# An antibody Fv against a helical face of an anti-sigma factor antagonist

The surface covered by this antibody lay across two helices and their adjoining loops on an anti-sigma factor antagonist from Micromonospora. One helix presented serines and isoleucines, while the other ran from a pair of arginines into a largely hydrophobic stretch.

Target sequence: MIPIPTWQHHVRVEHDRSVLTLSGEIDVNAAARLLDLLTATINTAELVEVDVHAVEFIDSTVISALITARNTATAVGRRLVLVNATGRVRRILQITGVLDSLLPGSS

Starting Fv: VH: QVQLVQSGAEVKKPGSSVKVSCKASGGSFSNLVIHWVRQAPGQGLEWIGRIFVLLDITNYNQKFKGRATITADKSTSTAYMELSSLRSEDTAVYYCARIDPSDADYFDYWGQGTLVTVSS VL: QIQLTQSPSSLSASVGDRVTITCSASSSVEYIYWYQQKPGKAPKAWIYYASKLVSGVPSRFSGSGSGTDYTLTISSLQPEDFATYYCQQSDSTPVTFGGGTKVEIK

A model of the two together, with the target as the first chain:
């Protein structure tokens, strides 16, 4: 029996950015795949927006993947930002202290 | 069993420093966010700051910036809070409290508290 | 900084009484959390997301509210409920607590 995935992604490439939309519950089992996906998406545009409005769960390893990807983007002169963080995901990002570093417009 | 065990009570002179420890057990220390909160005698709760252990990211209440230093040692599963330039108004019980994002986004476990008394 | 104002600061009540505690935020917050603290002990998480009870909290406790105005209610006060209750927000840094409401035996 093939298990149903707990999370999904969709990439939309636009002329001035790529939008990576994530959904579902993302945990330690997904962290390596998520990091690979984020890294690959950085190569598609100078700005990557990671849209998390439909994400229901993240843990510390997923947060680490997001920060690692953001740092990777910065290292190559590109940007990766989080958009539409709400609810529990936003609260987790706030209480871990990383929300401001992932938001758009931070310098 | 999840548990936070803090170092013992301390008596300090004004102008000195104190370092309180918080040893975590019963979970994955690297995943934790350790917060420090103090309570002066007969008073309410005041947030000092936090450390996201996995990434070594700290945030401080601006009131304590420059005096408070929060660190973590993964090898001993222990977080520390150091407060310098102590004054009598720093007399309080100092608590550590944890958040594990996989469990909850509120302080579900607290240390027993460490009384720090600052007197001449 | 978001300030939380609790009211009343203290109250005296009898076993069986209905008790209501308020928490007002200086700006809108998504959720308020409540903690119970007994003398000499660390706080315990009590209510999360404004209205959900932490596991093991008796059903006589309830929470409600949104925006800036939140309440904790005890429908029928029991001897073990005499404690200080704190509201807390994490919507912005710094994390802040209300000043506390001490519930005492009348």
């Amino acid at each position: 029996m093939i298990p149903i995935p707990t999370w999904q992604h969709h990439v939309r490439v636009e002329h001035d950015r790529s939008v990576l939309t994530l959904s579902g519950e993302i945990d330690v089992n997904a962290a390596a795949r998520l990091l690979d996906l984020l890294t690959a998406t950085i190569n598609t545009a100078e700005l990557v927006e990671v849209d998390v409005h439909a994400v229901e769960f993240i843990d510390s390893t997923v947060i680490s993947a997001l920060i690692t990807a953001r740092n990777t983007a910065t290292a190559v002169g590109r940007r990766l930002v989080l958009v539409n963080a709400t609810g529990r995901v936003r609260r987790i990002l706030q209480i871990t202290g990383v929300l401001d570093s992932l938001l758009p417009g931070s310098s | 069993q999840v548990q936070l065990v803090q170092s013992g009570a301390e008596v300090k002179k004004p102008g000195s420093s104190v370092k309180v420890s918080c040893k975590a057990s019963g979970g994955s220390f690297s995943n934790l966010v350790i917060h420090w909160v103090r309570q002066a005698p007969g008073q309410g709760l005041e947030w000092i700051g936090r450390i996201f252990v996995l990434l070594d990211i700290t945030n401080y209440n601006q009131k304590f910036k420059g005096r408070a230093t929060i660190t973590a040692d993964k090898s001993t599963s222990t977080a520390y809070m150091e407060l310098s330039s102590l004054r009598s108004e720093d007399t309080a019980v100092y608590y550590c409290a944890r958040i594990d994002p996989s469990d909850a986004d509120y302080f579900d476990y607290w240390g027993q508290g460490t009384l720090v008394t600052v007197s001449s | 900084q978001i300030q939380l104002t609790q009211s009343p600061s203290s109250l005296s009540a009898s076993v069986g009484d209905r008790v209501t505690i308020t928490c007002s935020a200086s700006s809108s917050v998504e959720y308020i959390y409540w903690y119970q603290q007994k003398p000499g002990k660390a706080p315990k998480a009590w209510i999360y997301y404004a209205s959900k009870l932490v596991s093991g909290v008796p059903s006589r406790f309830s929470g409600s509210g949104s925006g800036t105005d939140y309440t904790l209610t005890i429908s029928s006060l029991q001897p073990e409920d005499f404690a200080t209750y704190y509201c807390q927000q994490s919507d912005s840094t710094p994390v802040t607590f209300g000043g506390g409401t001490k519930v005492e035996i009348k």

Every structure and effect described here was computed rather than measured, with outcomes drawn from comparisons of predicted interfaces. Antibody residues carry HC or LC for the heavy or light chain, and residues without a prefix belong to the target. Numbering is sequential along each chain and follows no antibody scheme.

## Round 1: HC Leu54Ile, Pro101Ile and Asp103Ser

In the starting design, HC Leu54 rested on Ser60 and HC Asp103 grazed Arg88. HC Pro101 lay against Asp59 and Ile92, with a backbone hydrogen bond to Arg88. The three replacements were predicted to be helpful and were carried forward.

HC Ile101 kept the proline's contacts and added Ser60 and Thr96, while the other two positions kept their partners. Hydrogen bonding to Ser60 reorganized to involve HC Ser30 as well as HC Asn31. A closer fit around Ser60 may explain the gain, but no single replacement could be credited.

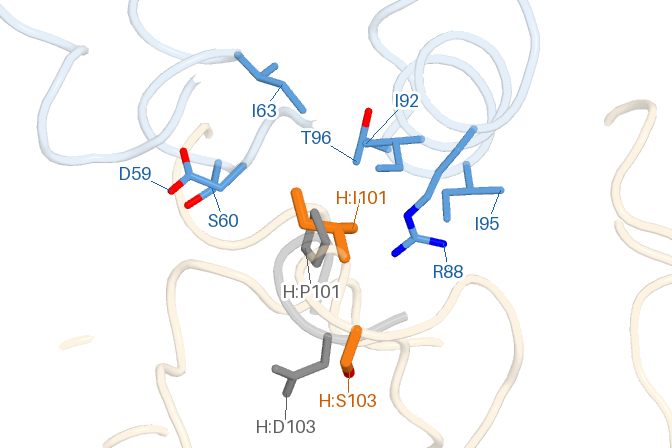
HC Pro101Ile and HC Asp103Ser, with old side chains in gray, new ones in orange and target residues, including Asp59, Ser60, Arg88, Ile92 and Thr96, in blue. Dashes in these pictures mark polar contacts in a single prediction; the discussion ignores those that don't recur across predictions.

## Round 2: HC Ala104Tyr and Asp105Tyr

HC Ala104 had only brushed Arg88, whereas HC Asp105 formed a salt bridge with Arg91. Tyrosine at both positions was predicted to be harmful, and the pair was dropped.

HC Tyr104 found no stable partner. HC Tyr105 lay against Arg91, Ile92 and Ile95, but that packing probably could not repay the loss of the charge pair and of hydrogen bonds to Ser60 and Ile95.

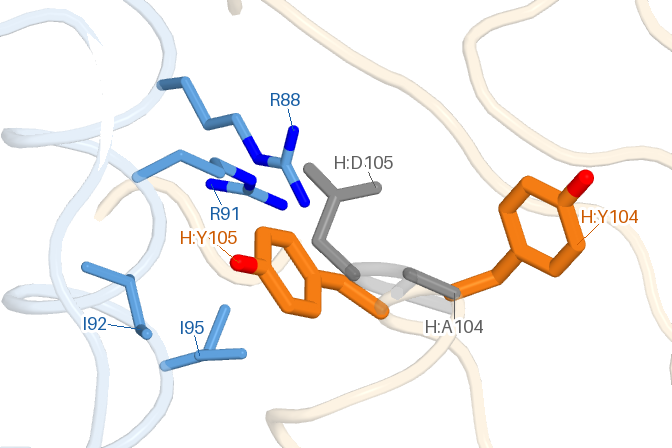
HC Ala104Tyr and HC Asp105Tyr beside Arg88, Arg91, Ile92 and Ile95.

## Round 3: HC Phe52Thr, Ile101Met and Ser103Glu

HC Phe52 spanned both helices, touching Ser60, Ile63, Thr96 and Val98. HC Ile101 covered Asp59, Ser60, Ile92 and Thr96, and HC Ser103 just reached Arg88. This combination was predicted to be severely damaging and was discarded.

The antibody could no longer be placed reliably, so there were no new contacts to read. Losing the bridging ring was a plausible cause, though its effect was not isolated.

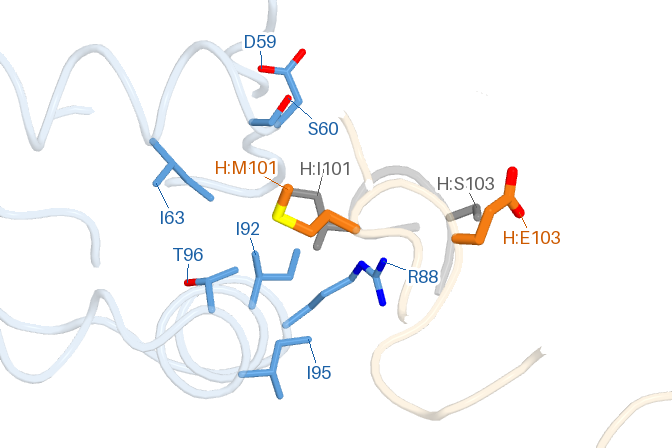
HC Ile101Met and HC Ser103Glu with Asp59, Ser60, Arg88, Ile92 and Thr96.

## Round 4: HC Ile54Phe, Leu55Tyr and Ser102Thr

HC Ile54 sat on Ser60, HC Leu55 on Ser64 and Ile67, and HC Ser102 on Phe57. Enlarging all three was predicted to be very harmful, so the round 1 design stayed.

HC Phe54 added Ser64, HC Thr102 added Asp59, and HC Tyr55 kept the leucine's partners. However, HC Ser30 lost its hydrogen bond to Ser60 and HC Ile101 left Thr96, suggesting that the added bulk disturbed the seating of neighbouring loops.

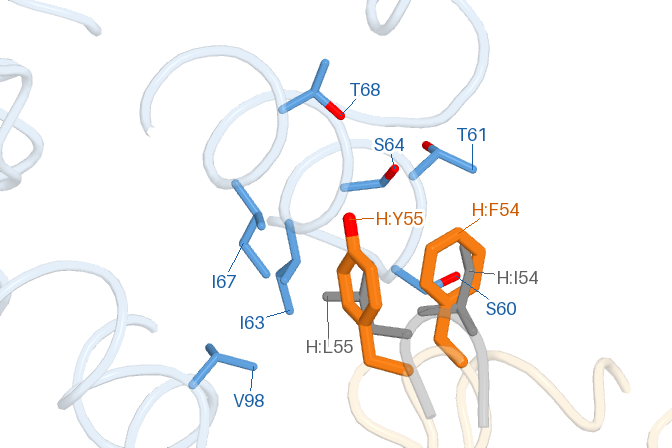
HC Ile54Phe and HC Leu55Tyr along Ser60, Thr61, Ser64 and Ile67.

## Round 5: HC Ile101Phe

HC Ile101, lodged among Asp59, Ser60, Ile92 and Thr96, was changed alone. Phenylalanine was predicted to be strongly damaging and was not kept.

The ring reached Ile63 and Ile95 as well, but hydrogen bonds from HC Ser30 to Ser60, HC Asn31 to the Ser60 backbone and HC Arg50 to the Ile95 backbone disappeared. It probably acted as a wedge, touching more of the target while displacing polar partners.

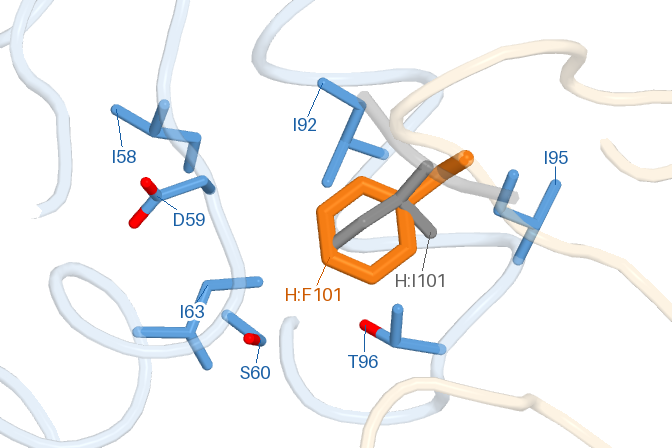
HC Ile101Phe among Asp59, Ser60, Ile63, Ile92, Ile95 and Thr96.

## Round 6: HC Ile54Pro and Ile101Pro

Proline replaced HC Ile54, which lay on Ser60, and HC Ile101, which reached both helices. Together they were predicted to be tolerated, with no clear change, and the best design so far stood.

HC Pro54 only skimmed Ser60 and Ser64, and HC Pro101 gave up Ser60 and Thr96. New packing and a hydrogen bond between HC His35 and Ile95 may have compensated. In this pairing, at least, HC Ile101 appeared dispensable.

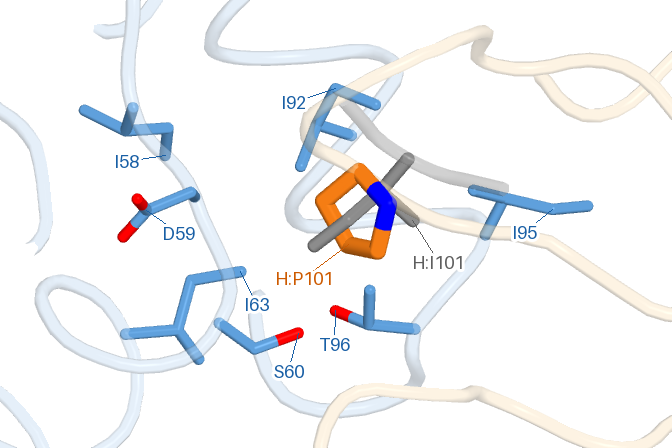
HC Ile101Pro near Asp59, Ser60, Ile92 and Thr96.

## Round 7: HC Ser30Asn and Ile57Val

HC Ser30 made a backbone hydrogen bond to Ser60, and HC Ile57 hovered at the edge of Thr96, Gly97 and Val98. Predicted to be advantageous, the two replacements entered the best design so far.

HC Asn30 preserved the backbone bond, and HC Val57 settled onto Gly97. A shorter side chain may fit better against the backbone that glycine leaves exposed, although the asparagine could also have contributed.

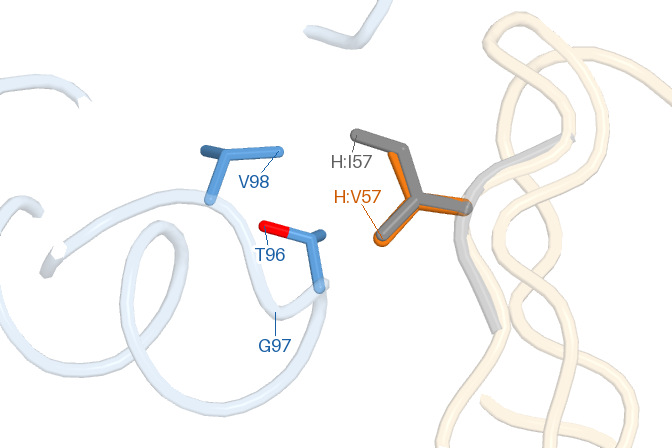
HC Ile57Val next to Thr96, Gly97 and Val98.

## Round 8: HC Ile54Leu

HC Ile54, now touching Ser60 and Thr61, was returned to the original leucine. The reversal was predicted to be highly damaging, so isoleucine remained.

Leucine held Ser60 but not Thr61. HC Asn30 and HC Asn31 lost hydrogen bonds to Ser60, and HC Phe52 slipped off Val98. Isoleucine branches closer to the backbone, and that shape may have supported this whole corner. The result also hinted that HC Leu54Ile had contributed in round 1.

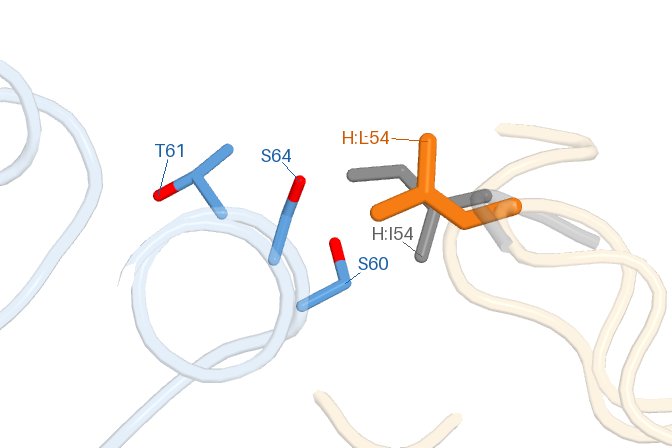
HC Ile54Leu facing Ser60, Thr61 and Ser64.

## Round 9: HC Arg50Phe

HC Arg50 leaned on Ile95 and donated a hydrogen bond to its backbone. Phenylalanine here was predicted to be helpful and was adopted.

The ring lay over Thr96 and Gly97, an uncharged patch that probably suited a flat, nonpolar group better than a partly buried charge. Arg91 also changed partners, losing a salt bridge with LC Asp91 and gaining hydrogen bonds with LC Ser90, so some of the benefit may have been indirect.

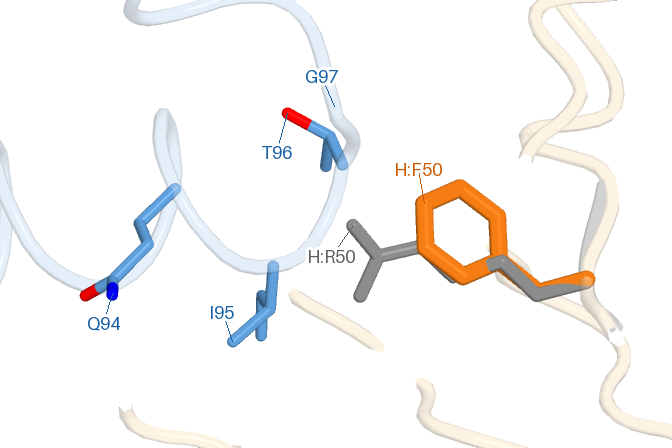
HC Arg50Phe beside Gln94, Ile95, Thr96 and Gly97.

## Round 10: HC Val33Ile and Phe52Gly

HC Val33 touched Thr96, which HC Phe52 also contacted along with Ser60, Ile63 and Val98. The pair was predicted to be very harmful and was set aside.

No dependable binding geometry emerged. Glycine presumably left a cavity that a slightly larger neighbour could not fill, though harm from HC Ile33 could not be excluded.

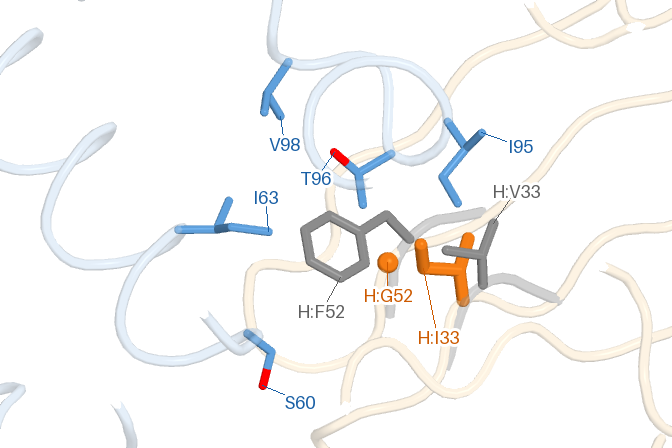
HC Val33Ile and HC Phe52Gly with Ser60, Ile63, Ile95, Thr96 and Val98.

## Round 11: HC Phe52Tyr

This replacement added a hydroxyl to the ring lying among Ser60, Ile63, Thr96 and Val98. It was predicted to be harmful, and phenylalanine was retained.

HC Tyr52 hydrogen-bonded to Ser60 and kept the other partners, but HC Asn31 lost its bond to the Ser60 backbone and HC Ile101 left Asp59. The hydroxyl seemed to intrude on a serine that was already well paired.

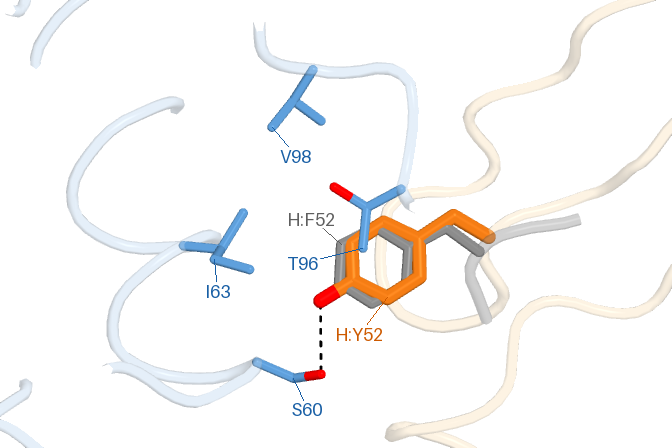
HC Phe52Tyr among Ser60, Ile63, Thr96 and Val98.

## Round 12: HC Asp105Gln

HC Asp105, the salt-bridge partner of Arg91, became a neutral glutamine. The change was predicted to be damaging and went no further.

HC Gln105 touched Ile95 instead, and backbone hydrogen bonds from HC Ile101 to Arg88 and LC Ser90 to Arg91 were lost. Together with round 2, this suggested that the negative charge mattered more than hydrophobic contact here.

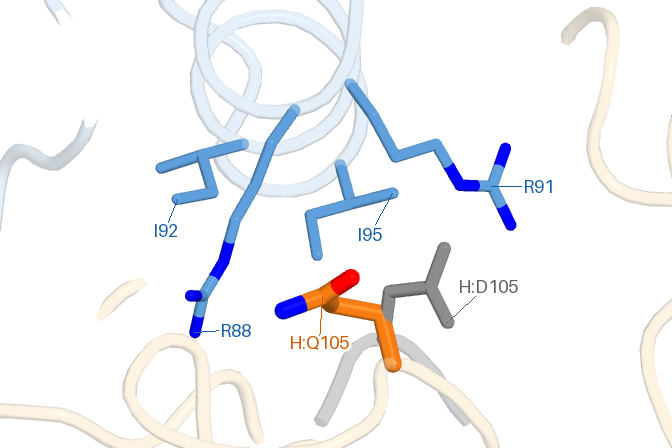
HC Asp105Gln near Arg88, Arg91, Ile92 and Ile95.

## Round 13: HC Leu55Tyr, HC Ser103Asp and LC Tyr33Arg

HC Leu55 covered Ser64 and Ile67, HC Ser103 lightly met Arg88, and LC Tyr33 hydrogen-bonded to Arg91. Predicted to be severely harmful, the set left the best design so far unchanged.

The complex was too uncertain to interpret. LC Arg33 might have repelled Arg91, and HC Tyr55 had also been part of the damaging round 4, but neither was tested alone.

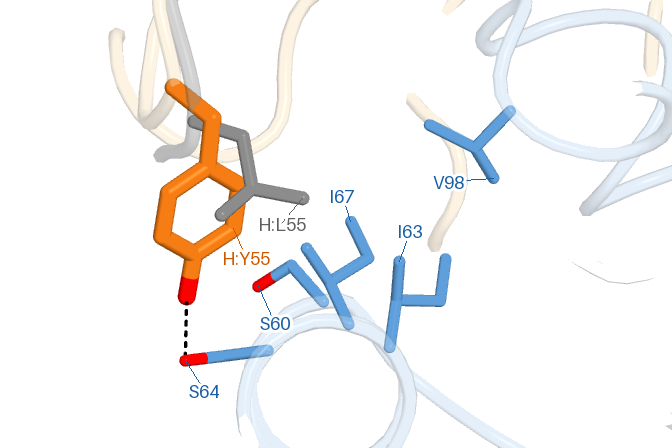
HC Leu55Tyr with Ser60, Ile63, Ser64, Ile67 and Val98.

## Round 14: HC Phe52Ile and Asp105Gly

HC Phe52 linked Ser60 and Ile63 to Thr96 and Val98, while HC Asp105 paired with Arg91. Replacing both was predicted to be strongly damaging, and neither change was kept.

Again there was no trustworthy placement. The simultaneous loss of the ring and the salt bridge was the likely cause, in unknown proportions.

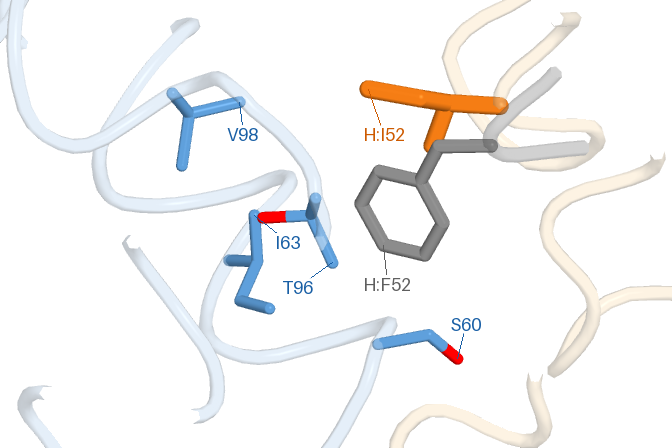
HC Phe52Ile with Ser60, Ile63, Thr96 and Val98.

## Round 15: HC Ile101Phe

HC Ile101 still touched Asp59, Ser60, Ile92 and Thr96 when phenylalanine was tried again, now alongside the replacements from rounds 7 and 9. In this setting it was predicted to be harmful and was rejected.

The ring again added Ile63 and Ile95, while the backbone bond to Arg88 vanished and HC Asn30 and HC Asn31 lost bonds to Ser60. The similar disturbance in both backgrounds suggested that the ring was too large for the site.

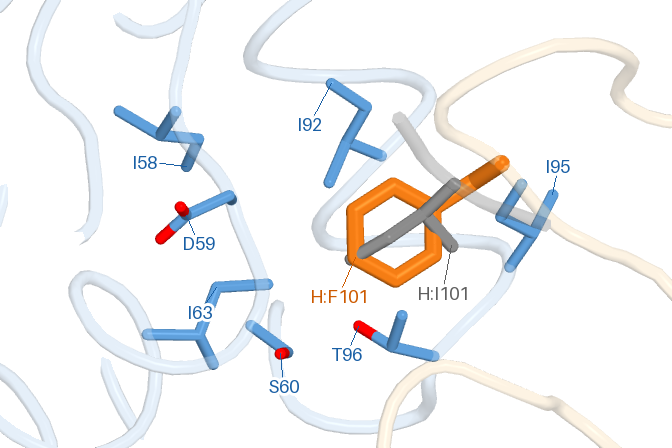
HC Ile101Phe beside Asp59, Ser60, Ile63, Ile92, Ile95 and Thr96.

## HC Ser30Asn, Arg50Phe, Leu54Ile, Ile57Val, Pro101Ile and Asp103Ser together

The best design overall came from round 9. Its accumulated replacements were predicted to be highly advantageous relative to the start, and its interface was modelled with confidence.

Final Fv: VH: QVQLVQSGAEVKKPGSSVKVSCKASGGSFNNLVIHWVRQAPGQGLEWIGFIFVILDVTNYNQKFKGRATITADKSTSTAYMELSSLRSEDTAVYYCARIDISSADYFDYWGQGTLVTVSS VL: QIQLTQSPSSLSASVGDRVTITCSASSSVEYIYWYQQKPGKAPKAWIYYASKLVSGVPSRFSGSGSGTDYTLTISSLQPEDFATYYCQQSDSTPVTFGGGTKVEIK

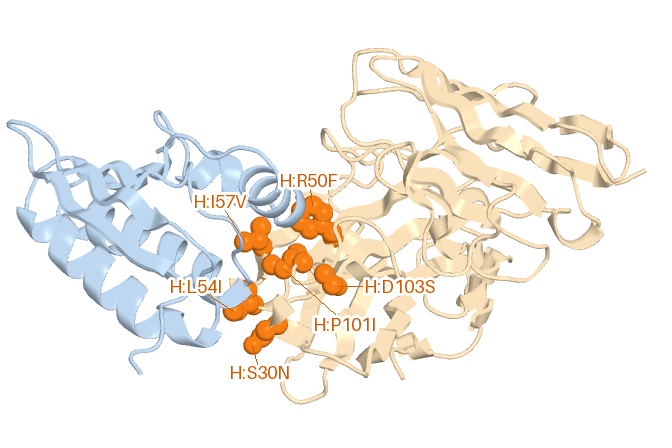
The whole final complex, with the target in pale blue, the antibody in pale orange and side chains that differ from the start as orange spheres.

On this target, the predictions favored a nonpolar centre held between two polar anchors. The centre called for phenylalanine at HC 52 across the helices and at HC 50 over Thr96 and Gly97, surrounded by aliphatic side chains at HC 33, 55, 57 and 99. HC 54 did much better with isoleucine than leucine. HC 101 suited isoleucine, with proline tolerated when HC 54 was also proline.

One anchor was Ser60, hydrogen-bonded by the HC Asn30 backbone and by HC Asn31. The other was Arg91, which favored aspartate at HC 105 and was surrounded by LC Tyr31, LC Tyr33 and LC Ser90. The predictions argued against neutralizing HC 105, adding a hydroxyl at HC 52 or placing phenylalanine at HC 101. Combinations that removed the HC 52 ring, enlarged HC 54 and 55, or put arginine at LC 33 also fared badly. Extra packing was generally disfavored when it came at the expense of either anchor.